# Side-chain swaps in a minibinder for 3-mercaptopropionate dioxygenase

Our target was 3-mercaptopropionate dioxygenase, a thiol-oxidizing iron enzyme from Pseudomonadota.

Target sequence: MRVPSTQFNRFVRDFTQLVDNFPGDETQILSKGRELLVEIVRRDDWLPEEYAQAHPQYYQQYLLHADPADRFSVVSFVWGPGQKTPIHNHTVWALIGVLRGGERAESFEVGLPGQPMRSLGIEYLKPGTVESISPRTGDIHRVSNTYEDRVSISVHVYGGNIGRISRHVFDPQTSARKTFISGYSNDAEISG

Our starting minibinder, 91 residues long: QITLQHDNTQLFMSAFEFSKLSKDKKKKVMKLMMKFAKDDEDLKELVKSKDVKSMLFDDDADTTELYEIFFKNEKLHFKFLKKFQKAIAQA

The two are predicted to dock like this:
Amino acid sequence: MRVPSTQFNRFVRDFTQLVDNFPGDETQILSKGRELLVEIVRRDDWLPEEYAQAHPQYYQQYLLHADPADRFSVVSFVWGPGQKTPIHNHTVWALIGVLRGGERAESFEVGLPGQPMRSLGIEYLKPGTVESISPRTGDIHRVSNTYEDRVSISVHVYGGNIGRISRHVFDPQTSARKTFISGYSNDAEISG
Amino acid sequence: QITLQHDNTQLFMSAFEFSKLSKDKKKKVMKLMMKFAKDDEDLKELVKSKDVKSMLFDDDADTTELYEIFFKNEKLHFKFLKKFQKAIAQA
Repeated sequence: MRVPSTQFNRFVRDFTQLVDNFPGDETQILSKGRELLVEIVRRDDWLPEEYAQAHPQYYQQYLLHADPADRFSVVSFVWGPGQKTPIHNHTVWALIGVLRGGERAESFEVGLPGQPMRSLGIEYLKPGTVESISPRTGDIHRVSNTYEDRVSISVHVYGGNIGRISRHVFDPQTSARKTFISGYSNDAEISG
Repeated sequence: QITLQHDNTQLFMSAFEFSKLSKDKKKKVMKLMMKFAKDDEDLKELVKSKDVKSMLFDDDADTTELYEIFFKNEKLHFKFLKKFQKAIAQA
């Protein structure tokens, strides 16, 4: 068991039941799943240290759980000081809960070919809070650590095995995009 | 001793930076990659592969095969990433 925590195991069981009960119902999954994720990100006492490790240069994403039918996955994101993602999309829904520190999320709209993307605003997420994104309402963002001097950790739930999904990164100046598949920082553990 | 783990994100971020380079700088990066790989047959074959060329020069390329190569061989992944980042910095 990758995360030996009664609290996390109960979360996985309850989320599994949620997707069993509402197959393909994004609205219900996000509404009810938000409540489940809030309950585990309120406490910063269950995440194994190996999935809380920052890298000095690049943010990390550790797979904590993958649904056997790829209906959802749970990932810890570990943001070293000042670390940020490229601008990217997801193609699936997500729930984003902050466990430690803080997350800055800037949302974007794609421009015409060759034209700049447009920022749709910035949200700052604090520990214990959860937000959702969806391709239906907009799933293009850039995420960064709120802090220049400390580590932040968030726990994300995705509507698929996110590290195996082909999606895009974007150039804010031209709206150009490039295909990428992220993988996971703990892929060696997963493949073995 | 802590073993640092990494995913493909660093590779694709570097490929994104490569895609923004001028045509002449892209050629210089590819020459540097071949130079850096000259004594490493596995790395040389990878740099010449259609999978790497597709990732670097086709923004819509299906990179599933390349991902699997790196997934099965983390040492090769790390070598490629470090040389690639070095080549971009020198170009």

The site combined target strands, notably H168 to D171 and A176 to F180, with loop residues including Y58, P86, R164 and I181 to S185. Keep in mind that every structure and binding outcome here came from computation, and none was measured.

## 1. F16P

Here F16P sharply lowered predicted binding relative to the start. In binder helix 1, F16 had rested against target V169, F170, D171 and K178; with proline, the binder could not be placed reliably. Proline removed a broad nonpolar surface and probably disturbed the helix too.

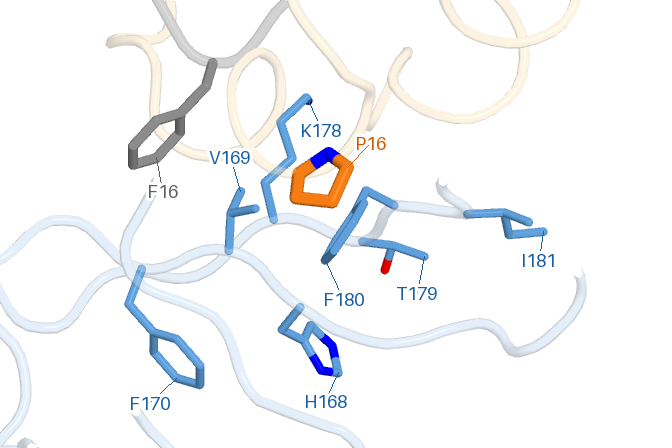
F16P overlaid on the earlier pose near target V169, F170 and K178, with the old side chain gray, the new one orange and target residues blue. Only one of the repeated predictions is pictured each time, with dashes for its possible hydrogen bonds; the text counts only contacts that most of the models share.

## 2. Q5S+T9K

When Q5S+T9K was assessed, it was predicted to bind less strongly than the start. In helix 1, Q5 had touched target S185, while T9 had met target Y59 and hydrogen-bonded to Q61. No dependable pose emerged. Serine may have been too short, or lysine too long, but we could not separate the two.

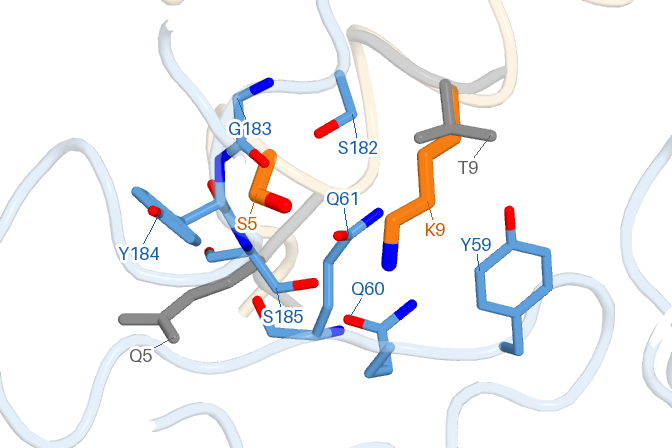
Q5S+T9K overlaid on the earlier pose near target Y59, Q61 and S185.

## 3. L4I+F12D

Introducing L4I+F12D brought a steep decline in predicted binding. Both sat in helix 1, where L4 had no lasting target contact and F12 lay against target F180 and I181. The variant's placement was uncertain, plausibly because burying a charged aspartate against that nonpolar patch was costly.

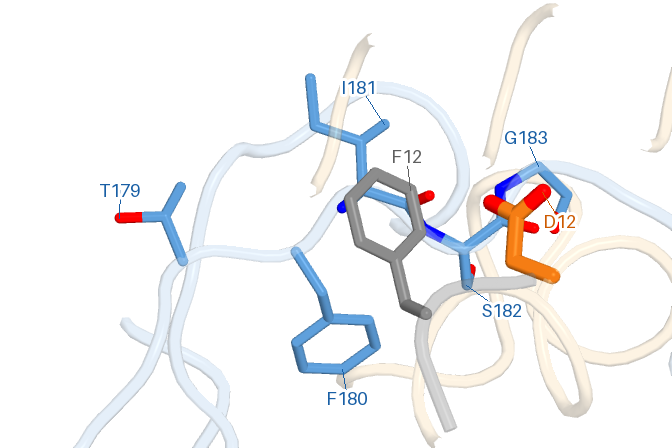
F12D overlaid on the earlier pose near target F180 and I181.

## 4. Q10V

Here Q10V greatly weakened modelled binding. Q10, in helix 1, had leaned on target Y58, and the valine variant found no convincing pose. Shorter and branched near the backbone, valine may have lost that contact or suited the helix poorly.

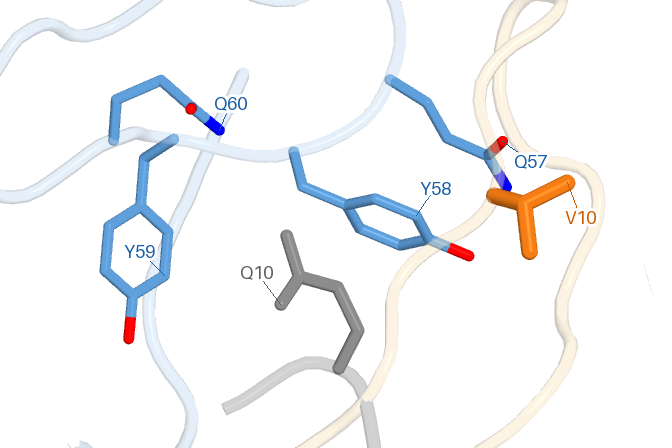
Q10V overlaid on the earlier pose near target Y58 and Y59.

## 5. A15D+Y67E

Assessed against the start, A15D+Y67E was predicted to bind far less strongly. A15 in helix 1 had touched target K178. Y67 in helix 5 had hydrogen-bonded to target R164 and D187 and lain against R164, I181 and G183. The new pose was unresolved. Losing the ring or bringing acids into close contacts could have been responsible.

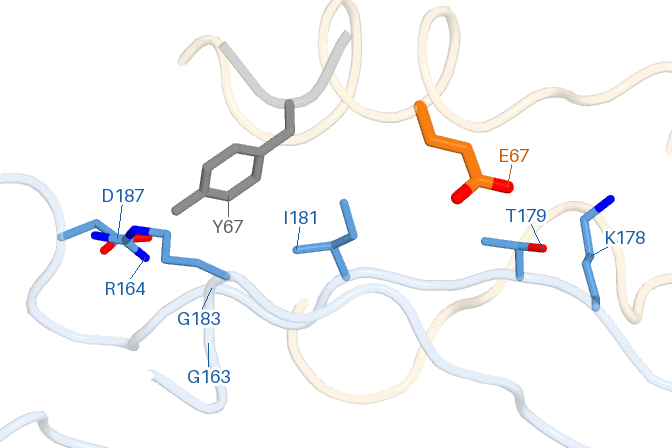
Y67E overlaid on the earlier pose near target R164, I181 and D187.

## 6. M13E+F57Y

With M13E+F57Y, what we got was a decline in predicted binding, so the start remained the current lead. M13 in helix 1 had covered target P86, whereas F57 in helix 4 had no consistent target partner. The variant gave no trustworthy pose. Glutamate was probably a poorer match for the nonpolar proline ring, though its effect was not isolated.

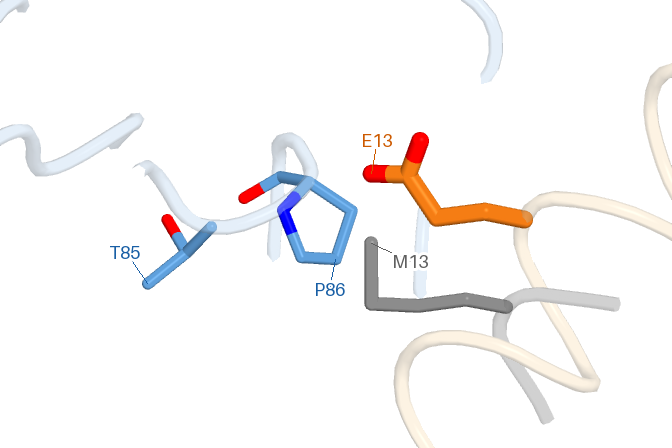
M13E beside target T85 and P86.

## 7. F12A+F71R

Here F12A+F71R raised predicted binding, and both swaps went forward in the current lead. In helix 1, A12 kept target F180 but gave up I181. In helix 5, F71 had touched target D187 and S191, while R71 sat near the like charge of target R164.

Neither change looked helpful locally, but other contacts moved. Binder T9, M13 and F16 gained target P86, V169 and A176, respectively. Binder D7 left target G183 and Y184, and binder T9 lost its hydrogen bond to target Q61. Perhaps helix 1 settled into a better position, though neither swap could take the credit alone.

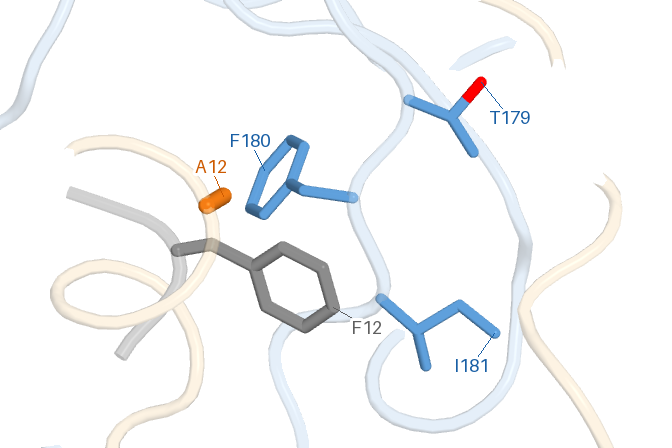
F12A beside target T179, F180 and I181.

## 8. F16E+A61Y

We turned to F16E+A61Y, which was predicted to bind far less strongly than the current lead. Binder F16 had contacted target F170, D171 and A176 through K178, and the binder's loop residue A61 had made a backbone hydrogen bond to target T179. No reliable pose remained. Glutamate may have been repelled by target D171, and tyrosine may have crowded the loop.

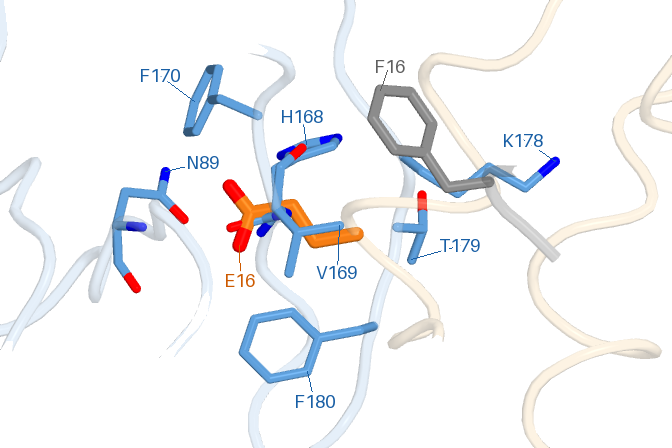
F16E overlaid on the earlier pose near target V169, F170 and K178.

## 9. F16Y+Y67F

Introducing F16Y+Y67F produced a drop in computed binding. Binder Y16 hydrogen-bonded to target D171 and kept K178, but lost F170, A176 and R177. Binder F67 kept target I181 and added R164 and G183. One reading was that the new contacts did not repay the packing lost at position 16.

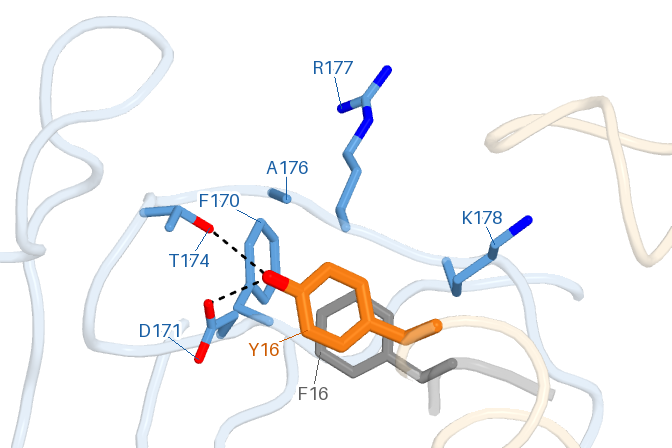
F16Y beside target F170, D171, A176 and K178.

## 10. H6I

Here H6I cut predicted binding severely. H6, in helix 1, had no persistent target contact in the current lead, yet the variant could not be positioned with confidence. The contacts did not explain this result.

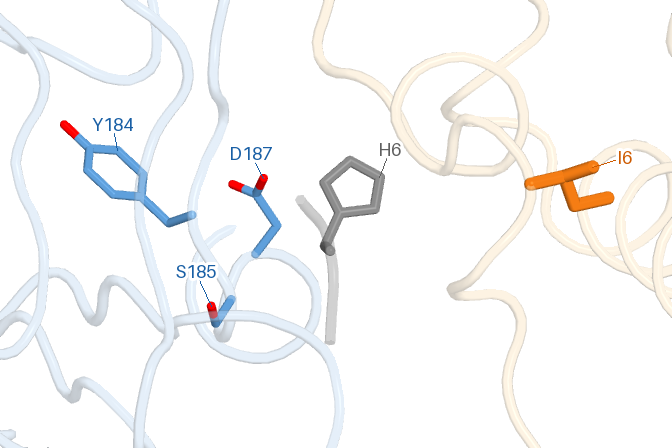
H6I overlaid on the earlier pose near target Y184, S185 and D187.

## 11. Q5N+M13E

For Q5N+M13E, the prediction was weaker binding than the current lead. Binder Q5 had rested on target Y58, while the shorter N5 only grazed Y58, Q60 and S185. Binder E13 still met target P86, now with a charged side chain. Elsewhere, binder D7 gained a hydrogen bond to target Q61 and binder A12 reached target V169, but binder D59 lost its backbone bond to target T179. Either swap could have caused the decline.

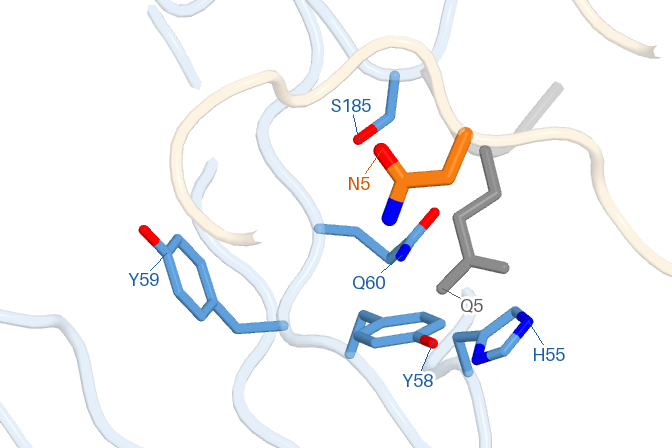
Q5N beside target Y58, Q60 and S185.

## 12. K38E+E74P

Introducing K38E+E74P gave an improvement in predicted binding, and the pair joined the current lead. Neither position 38 in helix 2 nor position 74 in helix 6 held a steady target contact before or after. Binder Q5 gained packing against target Y59, but that hardly explained the outcome. An indirect effect on the binder's shape or charge was possible.

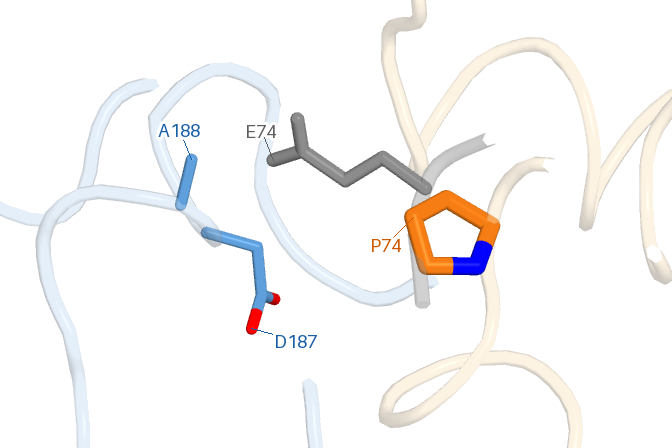
E74P shown with target D187 and A188.

## 13. F16L

Here F16L strengthened predicted binding and was carried forward. Leucine kept the same target partners: V169, F170, D171, A176, R177 and K178. Binder Q1 and L56 gained backbone hydrogen bonds to target H55 and K178, respectively, and binder K20 reached target D171, while binder R71 left target D187.

Because this swap came alone, we could credit it. The patch apparently needed nonpolar bulk but no aromatic ring, and leucine may have let its neighbours approach more closely.

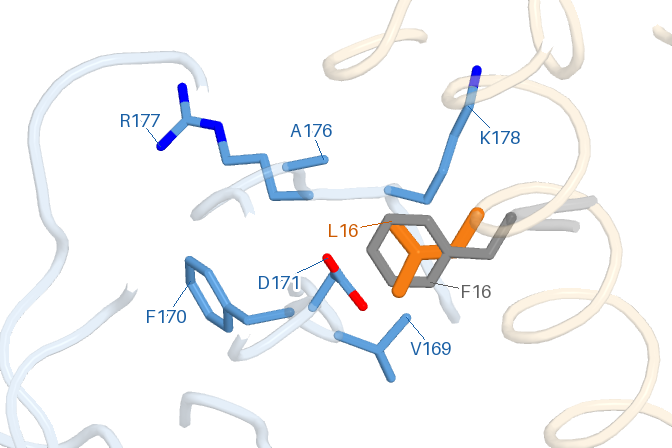
F16L beside target V169, F170, D171, A176, R177 and K178.

## 14. H6N+T64L

On assessment, H6N+T64L was expected to bind less strongly than the current lead. Binder H6 by now touched target Y58, as did N6. In helix 5, L64 packed against target I181, which T64 had only brushed. Binder Y67 gained target G183 and R164, hydrogen-bonding to the latter, but lost F180. That loss may have mattered, although the contacts offered no clear explanation.

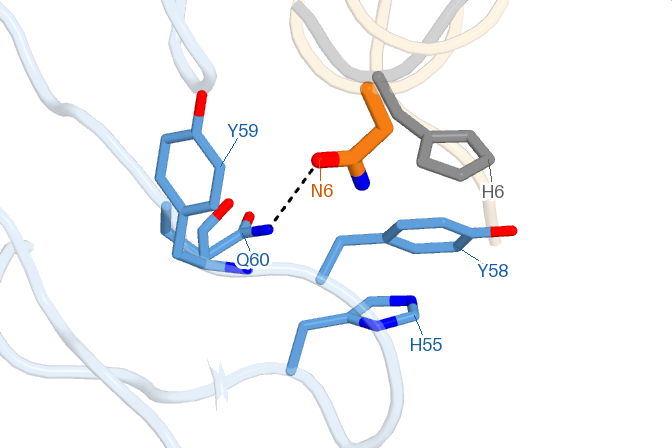
H6N beside target H55, Y58 and Y59.

## 15. Q5M+L16A

With Q5M+L16A, we got a large decline in predicted binding. Binder M5 still lay against target Q61 and Y184 and added Y59, Q60 and S182, but lost Y58, G183 and the hydrogen bond to S185. Binder A16 merely skimmed target K178, giving up leucine's broad contact.

Binder S19 and T63 gained hydrogen bonds to target K178 and T179, respectively, while binder D59 lost its backbone pairing with T179. The emptied patch at position 16 was a likely contributor, though methionine may have shared the blame.

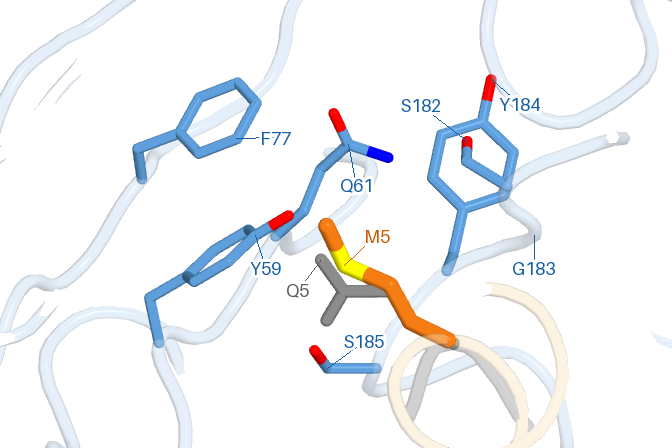
Q5M beside target Y59, Q61, Y184 and S185.

## What this target wanted from a binder

The best design overall was variant 13, carrying F12A+F16L+K38E+F71R+E74P. Its predicted binding was far better than the start's, and its interface was modelled with confidence.

Final sequence: QITLQHDNTQLAMSALEFSKLSKDKKKKVMKLMMKFAEDDEDLKELVKSKDVKSMLFDDDADTTELYEIFRKNPKLHFKFLKKFQKAIAQA

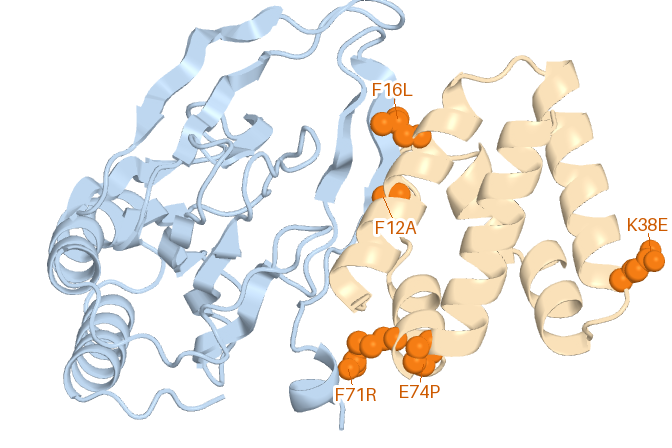
The final complex, with the target pale blue, the binder pale orange and side chains that differ from the start as orange spheres.

So what did the predictions favor? Helix 1 carried much of the interface, and the clearest preference was for leucine at binder position 16, spanning the target strands around V169 and K178. The favored design also placed a small A12 on target F180 and a nonpolar M13 on target P86 and V169. Its polar Q5 and T9 hydrogen-bonded to target S185 and Y58, respectively.

Beyond that helix, binder M55, L56, D59 and A61 made backbone hydrogen bonds along target K178 and T179. The binder's acidic D59 and D60 formed salt bridges with target K178 and R177, and its aromatic Y67 covered target F180 and I181. No single swap tested these contacts.

The predictions argued most directly against F16P, Q10V and H6I, each tried alone. With less certainty, because the swaps came in pairs, they disfavored replacing Q5, putting alanine or tyrosine at binder position 16, and placing acids at binder positions 12, 13, 15, 16 or 67.